# Nanobody substitutions at the surface of a DUF2283 protein

A strand leucine marked the binding site on the target, a DUF2283 domain-containing protein from Alphaproteobacteria. In the starting nanobody, three aromatic side chains gathered around it. All structures and outcomes described here were computed from predicted complexes and their interfaces, and none was measured.

Target sequence: MNHPVVKYDAEANAAYIRFSSARVEASQEVSPGVVLDYDAEGHIVGMGVLDARAHLPADVLTKAA

Starting nanobody: QVQLVESGGGLVQAGGSLRLSCAASGSTSYIWYMGWYRQAPGKQRELVAAITRTGSTYYGDFVKGRFTISRGNAKNTVYLQMNSLSVEDTAVYYCAAVTATAGIIIISYWGQGTQVTVSS

Modelled complex:
């Protein structure tokens, strides 16, 4: 799994974009409703987006499962 | 598997306050965030407030500083303090937990809902 995977939960209107299978070691909200996940080396491995329809374009969300 | 149990709803006069509680049990280590949603009859469910694994908070625009989400100690309990309530806040309030298992699957878990009724 070597490309970004977009998942969208329509009921919660929340999305997650995973860049890597590495273990999440730290998280930080970088703006309201947007969280970055990091591995032990400080690399970004994922991004969570609350209120996804307000933050992501519709074509990204319709491509997600 | 995550189970959620809400409490604290009821009838309150406009201008009043209520505190909702939600307890999570089961496989809680993968919870990305917990939060509160509300749904009035004939309306879409909408996000009220969320608190992330690290303690960051997010509020729907309609909250306008009136509500506060918080997390109990190290336990899997979240609270919603609702102040300055108006008739427009009348709805069923649902606790939710959203998980991201290995970054591949998002699964949301929902409580049964607790009714909040604000009378004028």
């Amino acid at each position: 799994m070597n490309h970004p995977v977009v998942k969208y939960d329509a009921e919660a209107n929340a999305a997650y974009i995973r860049f890597s299978s590495a273990r999440v070691e730290a998280s930080q909200e970088v703006s309201p409703g947007v969280v970055l996940d990091y591995d032990a080396e400080g690399h970004i491995v994922g991004m969570g987006v609350l209120d996804a329809r307000a933050h992501l374009p519709a074509d990204v969300l319709t491509k997600a499962a | 598997q995550v189970q959620l149990v809400e409490s604290g709803g009821g009838l309150v006069q406009a201008g009043g306050s209520l505190r909702l509680s939600c307890a999570a049990s089961g496989s809680t280590s993968y919870i990305w965030y917990m939060g509160w949603y509300r749904q009035a009859p004939g309306k879409q469910r909408e996000l009220v407030a969320a608190i992330t694994r690290t303690g960051s908070t997010y509020y729907g625009d309609f909250v306008k500083g009136r509500f506060t989400i918080s997390r109990g100690n190290a336990k899997n309990t979240v609270y919603l303090q609702m102040n300055s309530l108006s008739v427009e806040d009348t709805a069923v309030y649902y606790c939710a937990a959203v998980t991201a298992t290995a970054g591949i699957i998002i699964i949301s878990y929902w409580g049964q809902g607790t009714q909040v009724t604000v009378s004028s």

Residues are numbered sequentially along each chain, not by an antibody convention. The leucine, target Leu50, met binder Trp32 and Tyr33 from CDR1 and Tyr58 from CDR2. CDR2 also reached target Ser27, Glu29 and Asp37, CDR3 lay against Lys7, Asp9, Ala15 and Tyr16, and the framework covered Glu11 and Ala12. Each candidate was made from, and compared with, the best design up to that point, termed the reference.

## CDR3 and CDR2 along the target strands

The substitution Ala102→Trp replaced a CDR3 alanine that only grazed target Arg18. Predicted binding was essentially unchanged. The tryptophan rested on target Arg23 and made a backbone hydrogen bond to Arg18, but these contacts apparently added little, and it was not kept.

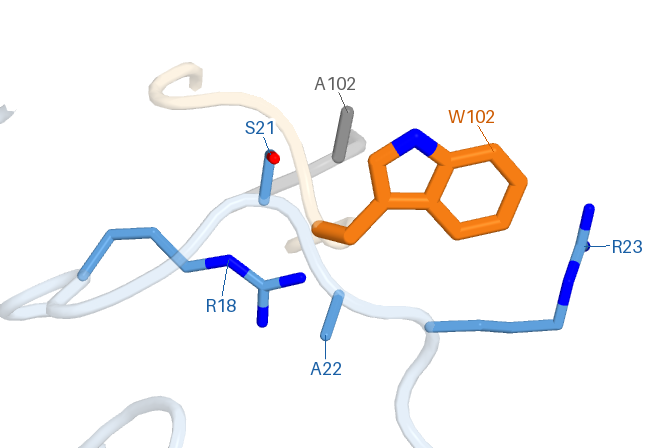
Ala102→Trp, with the old side chain in gray, the new one in orange, and target Arg18, Ser21, Ala22 and Arg23 in blue. Dashes in these pictures mark polar contacts in a single prediction; the text counts only contacts that most of the models share.

In Ser56→Glu + Thr57→Tyr, the original serine had hydrogen-bonded to target Glu29 and lain against it, while the threonine scarcely reached it. This candidate was predicted to bind worse. It could not be placed reliably on the target; repulsion between the two glutamates is plausible, although the tyrosine may have contributed.

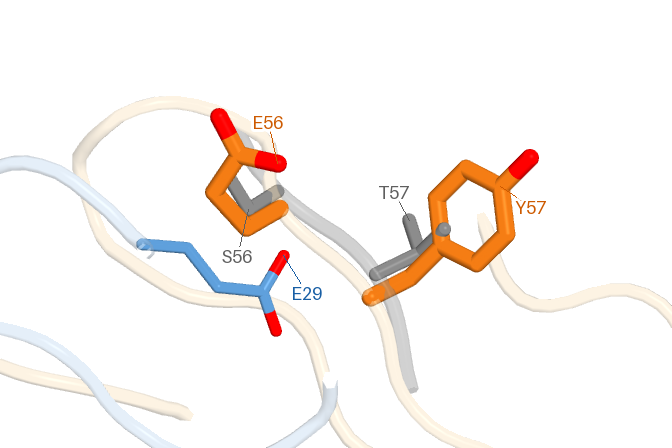
Ser56→Glu + Thr57→Tyr beside target Glu29.

Ala100→Trp + Ile105→Gln altered two CDR3 residues with no consistent target contact. The pair was computed to be neutral, and the reference stood. Trp100 lay against target Tyr16 and hydrogen-bonded to Asp37, while Gln105 remained unengaged. The contacts do not explain the absence of a gain.

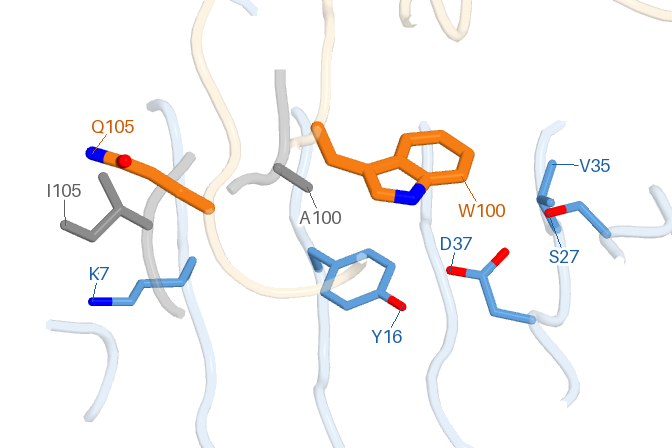
Ala100→Trp + Ile105→Gln with target Lys7, Tyr16 and Asp37.

## The aromatic cluster around Leu50

Tyr33→Val + Tyr58→Phe changed both tyrosines at target Leu50. Tyr33 had also touched target Ala14, and Tyr58 had covered Pro32, Gly33, Asp51 and His55, with a hydrogen bond to Asp51. The result was a poorer predicted binder. No dependable complex emerged, and the loss of one ring could not be separated from the loss of the other's hydroxyl.

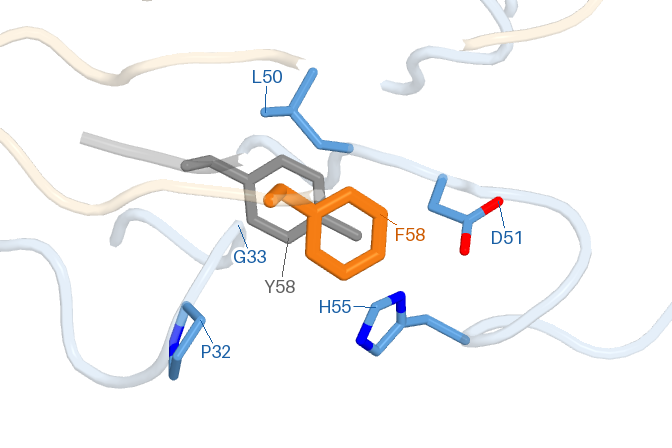
Tyr58→Phe among target Pro32, Gly33, Leu50, Asp51 and His55.

Tyr58→His changed only the tyrosine that bonded to target Asp51. It was expected to reduce affinity, and its binding geometry was uncertain. The smaller, more polar ring probably could not both cover this patch and reach the aspartate.

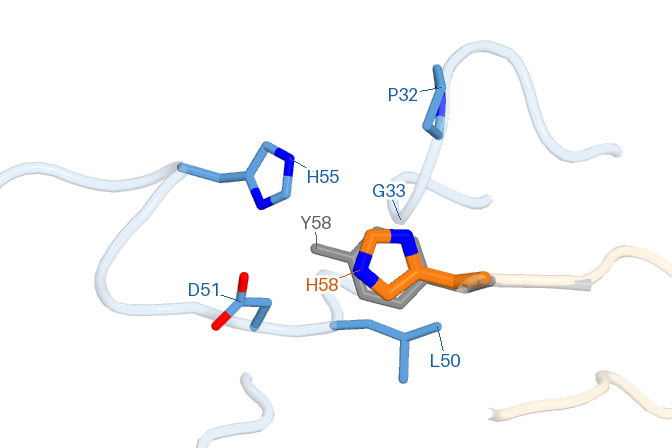
Tyr58→His, superimposed on the reference complex, near target Pro32, Leu50, Asp51 and His55.

With Trp32→Leu + Ser56→Tyr, the residues replaced were the tryptophan lying across target Gly48, Val49 and Leu50 and the serine bonded to Glu29. The combination was computed to be unfavorable. Its placement was unresolved, so either lost aromatic surface or crowding near Glu29 could have been responsible.

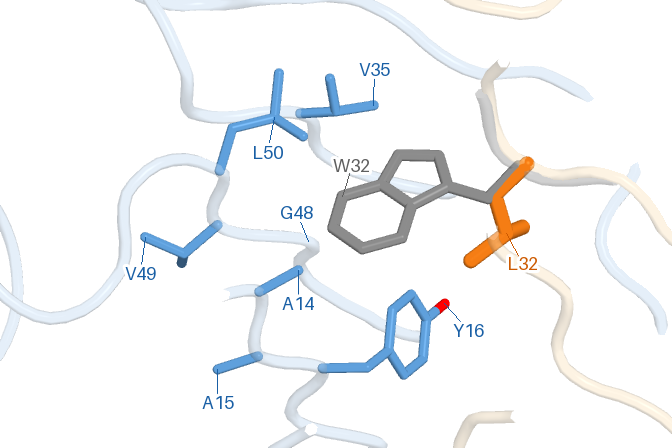
Trp32→Leu, overlaid on the reference complex, facing target Gly48, Val49 and Leu50.

## CDR3 near Tyr16 and Arg18

Gly103→Ser added a side chain where the binder had brushed target Tyr16 and Arg18. Expected affinity stayed about the same, and the glycine was retained. The serine found no lasting partner, although binder Ile104 now touched target Val5, suggesting a loop adjustment of little consequence.

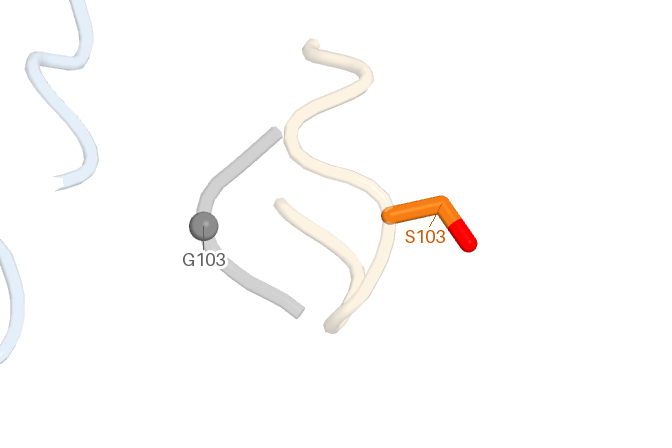
Gly103→Ser, with the earlier binder overlaid on the new complex and no target residue near enough to draw.

Ala100→Val + Ile104→Arg replaced an unengaged alanine and an isoleucine in marginal contact with target Lys7. The candidate was predicted to bind better and became the reference. Val100 met target Tyr16, while Arg104 lay against Tyr16, Arg18 and Val24 and hydrogen-bonded to the Ser20 backbone. Binder Ile106 also gained contact with target Ala14. The added packing may have outweighed the closeness of two positive arginines, but neither substitution could be credited alone.

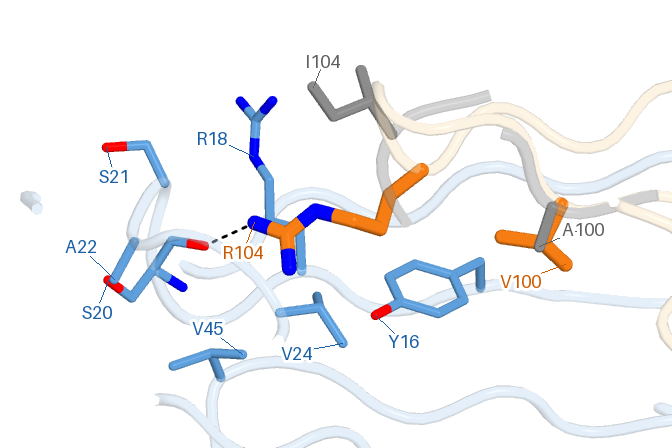
Ala100→Val + Ile104→Arg near target Tyr16, Arg18, Ser20 and Val24, with the earlier binder overlaid on the new complex.

## The strand surface around Val35

Trp32→Gln exchanged the indole, which now covered target Val35 as well as Gly48, Val49 and Leu50, for an amide. This was a much poorer predicted binder, with no trustworthy bound arrangement. A flexible polar chain presumably could not replace a broad ring on such a nonpolar surface.

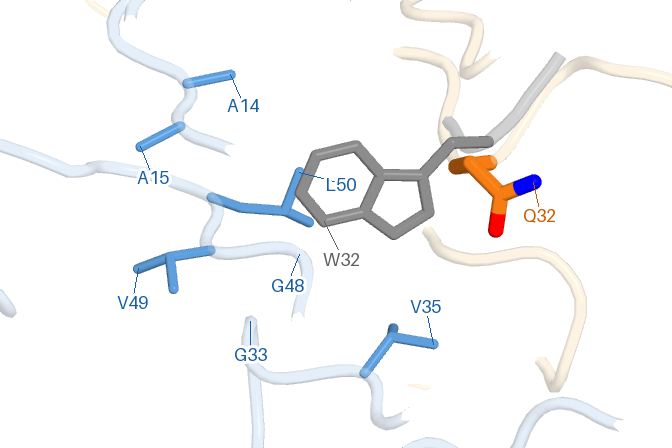
Trp32→Gln opposite target Val35, Gly48, Val49 and Leu50.

Ser56→Ile put a branched hydrocarbon in place of the serine bonded to target Glu29. It was expected to enhance affinity and was carried forward. Ile56 packed against target Glu29 and Val35, binder Thr54 gained a hydrogen bond to target Ser27, and binder Trp32 exchanged Val35 for Ala15 and Tyr16. This repacking seems to have been worth more than the serine's hydrogen bond.

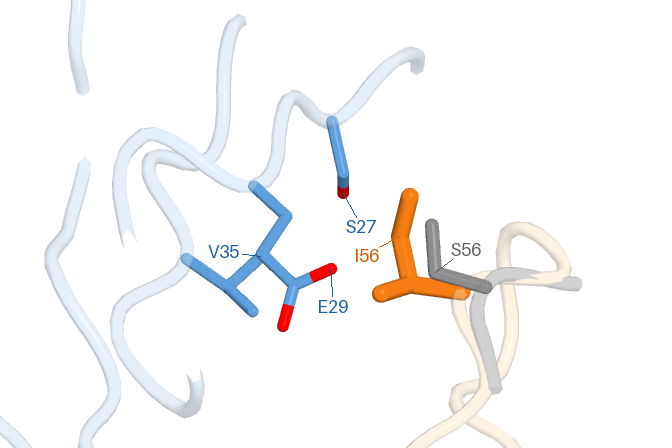
Ser56→Ile with target Ser27, Glu29 and Val35, the earlier binder superimposed on the new complex.

Val100→Phe enlarged the residue resting on target Tyr16. The change was computed to be strongly unfavorable. Phenylalanine still touched Tyr16, but hydrogen bonds from binder Thr54 and Tyr58 to target Ser27 and His55, respectively, disappeared. The ring may have shifted the binder, though size alone is an insufficient explanation, since tryptophan had been tolerated in an earlier background.

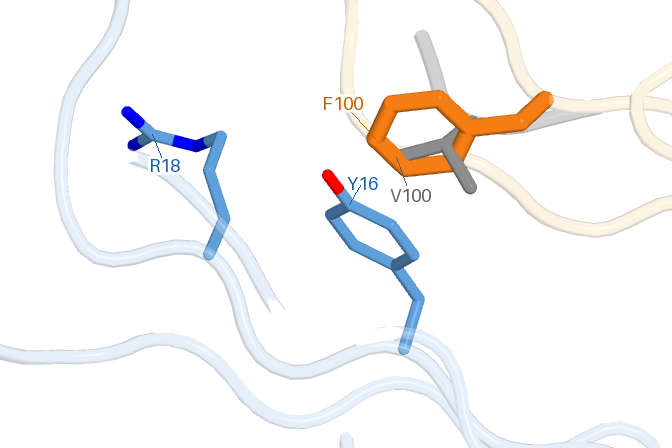
Val100→Phe next to target Tyr16 and Arg18.

In Thr54→Leu, the threonine had contacted target Ala26 and Ser27 and hydrogen-bonded to the latter. Predicted binding hardly moved, leaving the reference in place. Leucine kept both contacts without the bond, perhaps compensated by a new hydrogen bond from binder Arg53 to the backbone of target Val24.

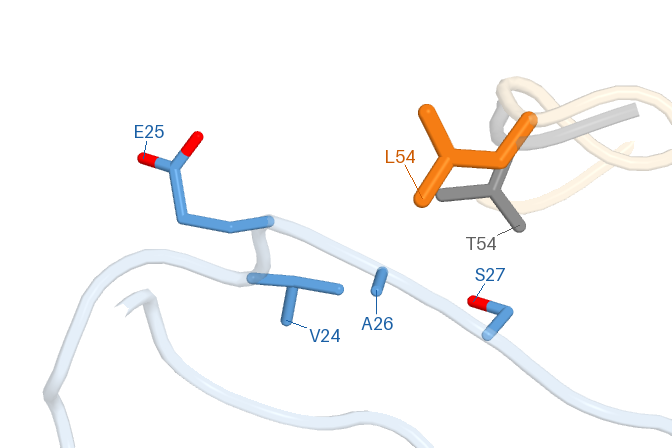
Thr54→Leu alongside target Val24, Glu25, Ala26 and Ser27.

## CDR1 between Ala14 and Leu50

Trp32→Met replaced the ring then spanning target Ala15, Tyr16, Gly48, Val49 and Leu50. The candidate was predicted to bind far worse and had no well-defined position on the target. Because methionine is also nonpolar, the indole's flat shape and area probably mattered beyond its hydrophobicity.

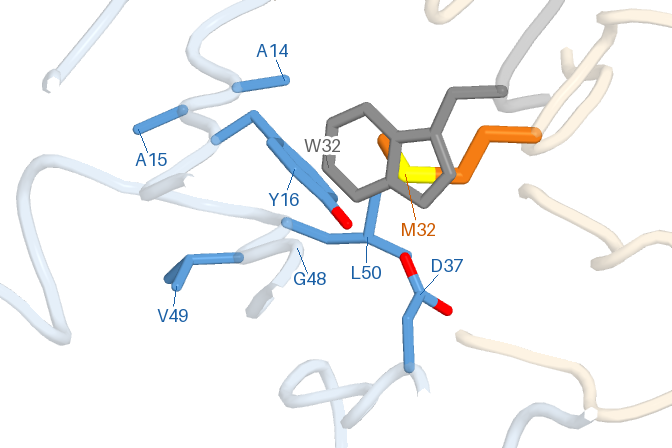
Trp32→Met over target Ala15, Tyr16, Gly48, Val49 and Leu50.

Trp32→Leu + Arg53→Asp changed the same tryptophan together with an arginine that had initially paired with target Asp37 but had no stable contact in this reference. A large reduction in affinity was expected, and the complex could not be modelled with confidence. Losing the tryptophan was the likelier cause, although the charge reversal was not examined alone.

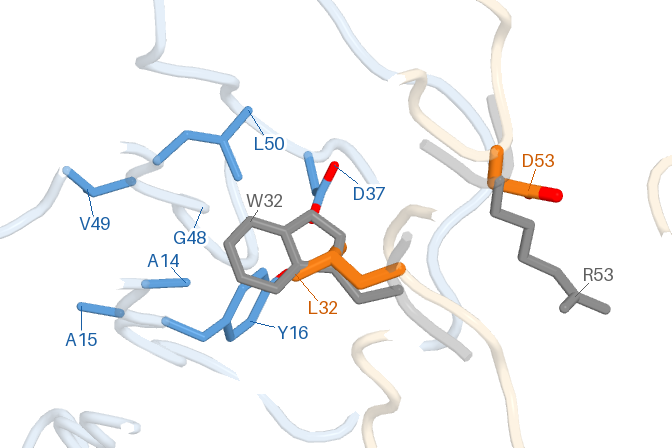
Trp32→Leu + Arg53→Asp with target Tyr16, Asp37, Gly48 and Leu50.

Tyr33→Asn shortened the side chain that bridged target Ala14 and Leu50. It gave a poorer predicted binder. Asparagine reached only Leu50, and binder Trp32 lost contact with target Ala15, suggesting that the tyrosine both covered nonpolar surface and supported its neighbor.

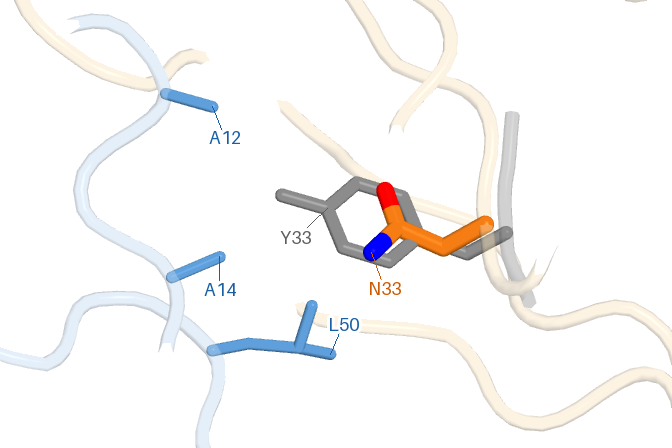
Tyr33→Asn near target Ala12, Ala14 and Leu50.

## The charged flanks at Glu29 and Arg18

Ile56→Gly + Arg104→Gly removed two side chains. The isoleucine had lain on target Glu29 and Val35, and the arginine now touched target Arg18 and hydrogen-bonded to its backbone. Together the substitutions were computed to be unfavorable. Both glycines made only glancing contacts, and the CDR2 hydrogen bonds to target Ser27 and His55 were lost. This candidate alone could not apportion the cost.

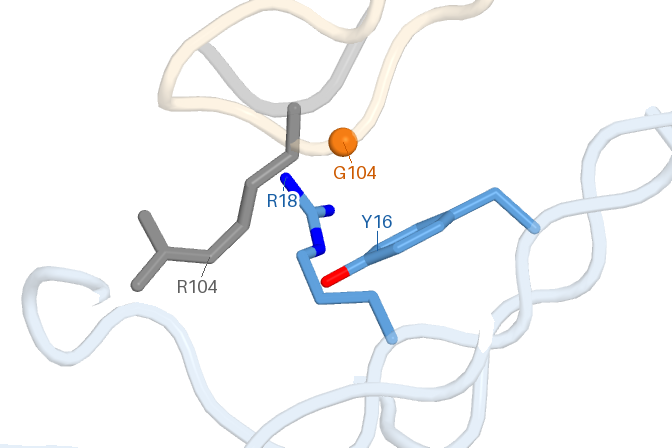
Arg104→Gly near target Tyr16 and Arg18, with the earlier binder overlaid on the new complex.

Arg104→Gly by itself removed the side chain lying against target Arg18 while leaving binder Ile56 in place. The candidate was predicted to bind better and became the reference. Gly104 merely skimmed target Lys7 and Arg18, but binder Thr101 gained a backbone hydrogen bond to Arg18, and binder Ala102 met target Ser21. Relief of charge repulsion and a freer backbone may have let the loop settle. The preceding penalty was therefore attributable to Ile56→Gly.

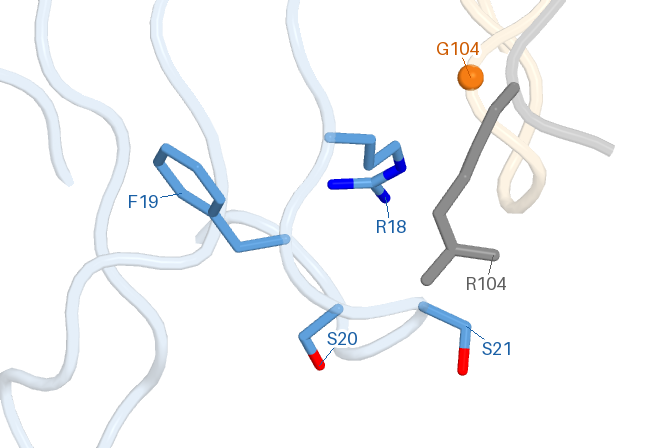
Arg104→Gly beside target Arg18, Phe19, Ser20 and Ser21.

## The central strands and the CDR3 tip

Trp32→Pro replaced the indole resting on target Ala15, Tyr16, Gly48 and Leu50. This candidate was a far poorer predicted binder, for which no reliable complex was obtained. Proline's small ring probably left much of that surface uncovered, and its constrained backbone may also have distorted CDR1.

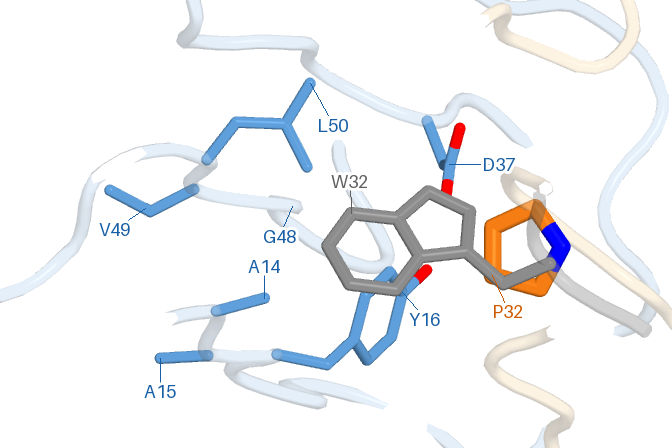
Trp32→Pro facing target Ala15, Tyr16, Gly48 and Leu50.

Gly104→Gln introduced a neutral side chain where glycine had lightly contacted target Lys7 and Arg18. It was expected to reduce affinity. Glutamine packed against Lys7, but the contacts recently gained by binder Thr101 and Ala102 vanished. Glycine's advantage thus probably involved size or flexibility, beyond the absence of charge.

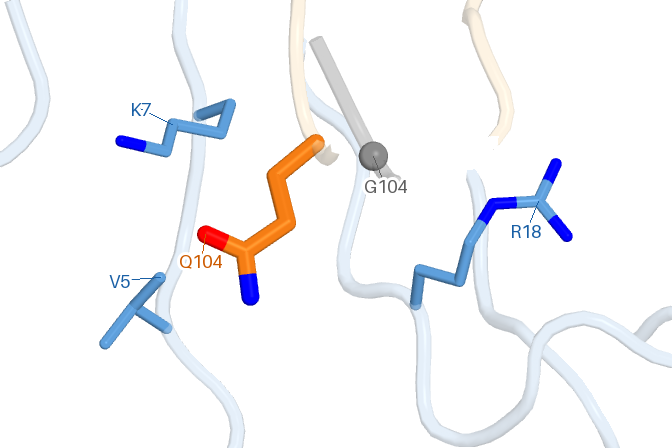
Gly104→Gln near target Val5, Lys7 and Arg18.

## The interface as a whole

The best design of the series carried Ser56→Ile + Ala100→Val + Ile104→Gly relative to the starting nanobody. It was predicted to bind far better than the start, and its interface was modelled with confidence.

Final nanobody: QVQLVESGGGLVQAGGSLRLSCAASGSTSYIWYMGWYRQAPGKQRELVAAITRTGITYYGDFVKGRFTISRGNAKNTVYLQMNSLSVEDTAVYYCAAVTVTAGGIIISYWGQGTQVTVSS

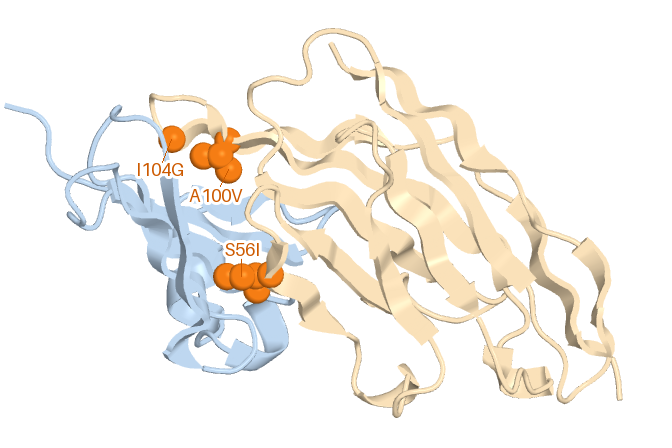
The whole final complex, with the target in pale blue, the binder in pale orange, and the side chains that differ from the start as orange spheres.

The predictions favored a binder that surrounded target Leu50 with aromatic rings. Binder position 32 called for tryptophan, since every candidate lacking it fared worse, usually by a wide margin. Tyrosine was preferred at position 33, bridging target Ala14 and Leu50, and at position 58, where it combined packing with hydrogen bonds to target Asp51 and His55. Binder Tyr37, Ile106, Ser108 and Trp110 covered the target stretch from Lys7 to Ala15, but were never varied.

Around this core, the predictions favored branched aliphatic side chains, with isoleucine at position 56 against target Glu29 and Val35 and valine at 100 against target Tyr16, although the valine's benefit was never isolated. Glycine suited position 104, apparently by letting the CDR3 backbone approach target Arg18, whereas extra bulk at 54, 102 or 103 brought no computed gain. The predictions argued against shrinking the three aromatic residues, removing the side chain at 56, placing phenylalanine at 100, or replacing Gly104 with a long polar side chain.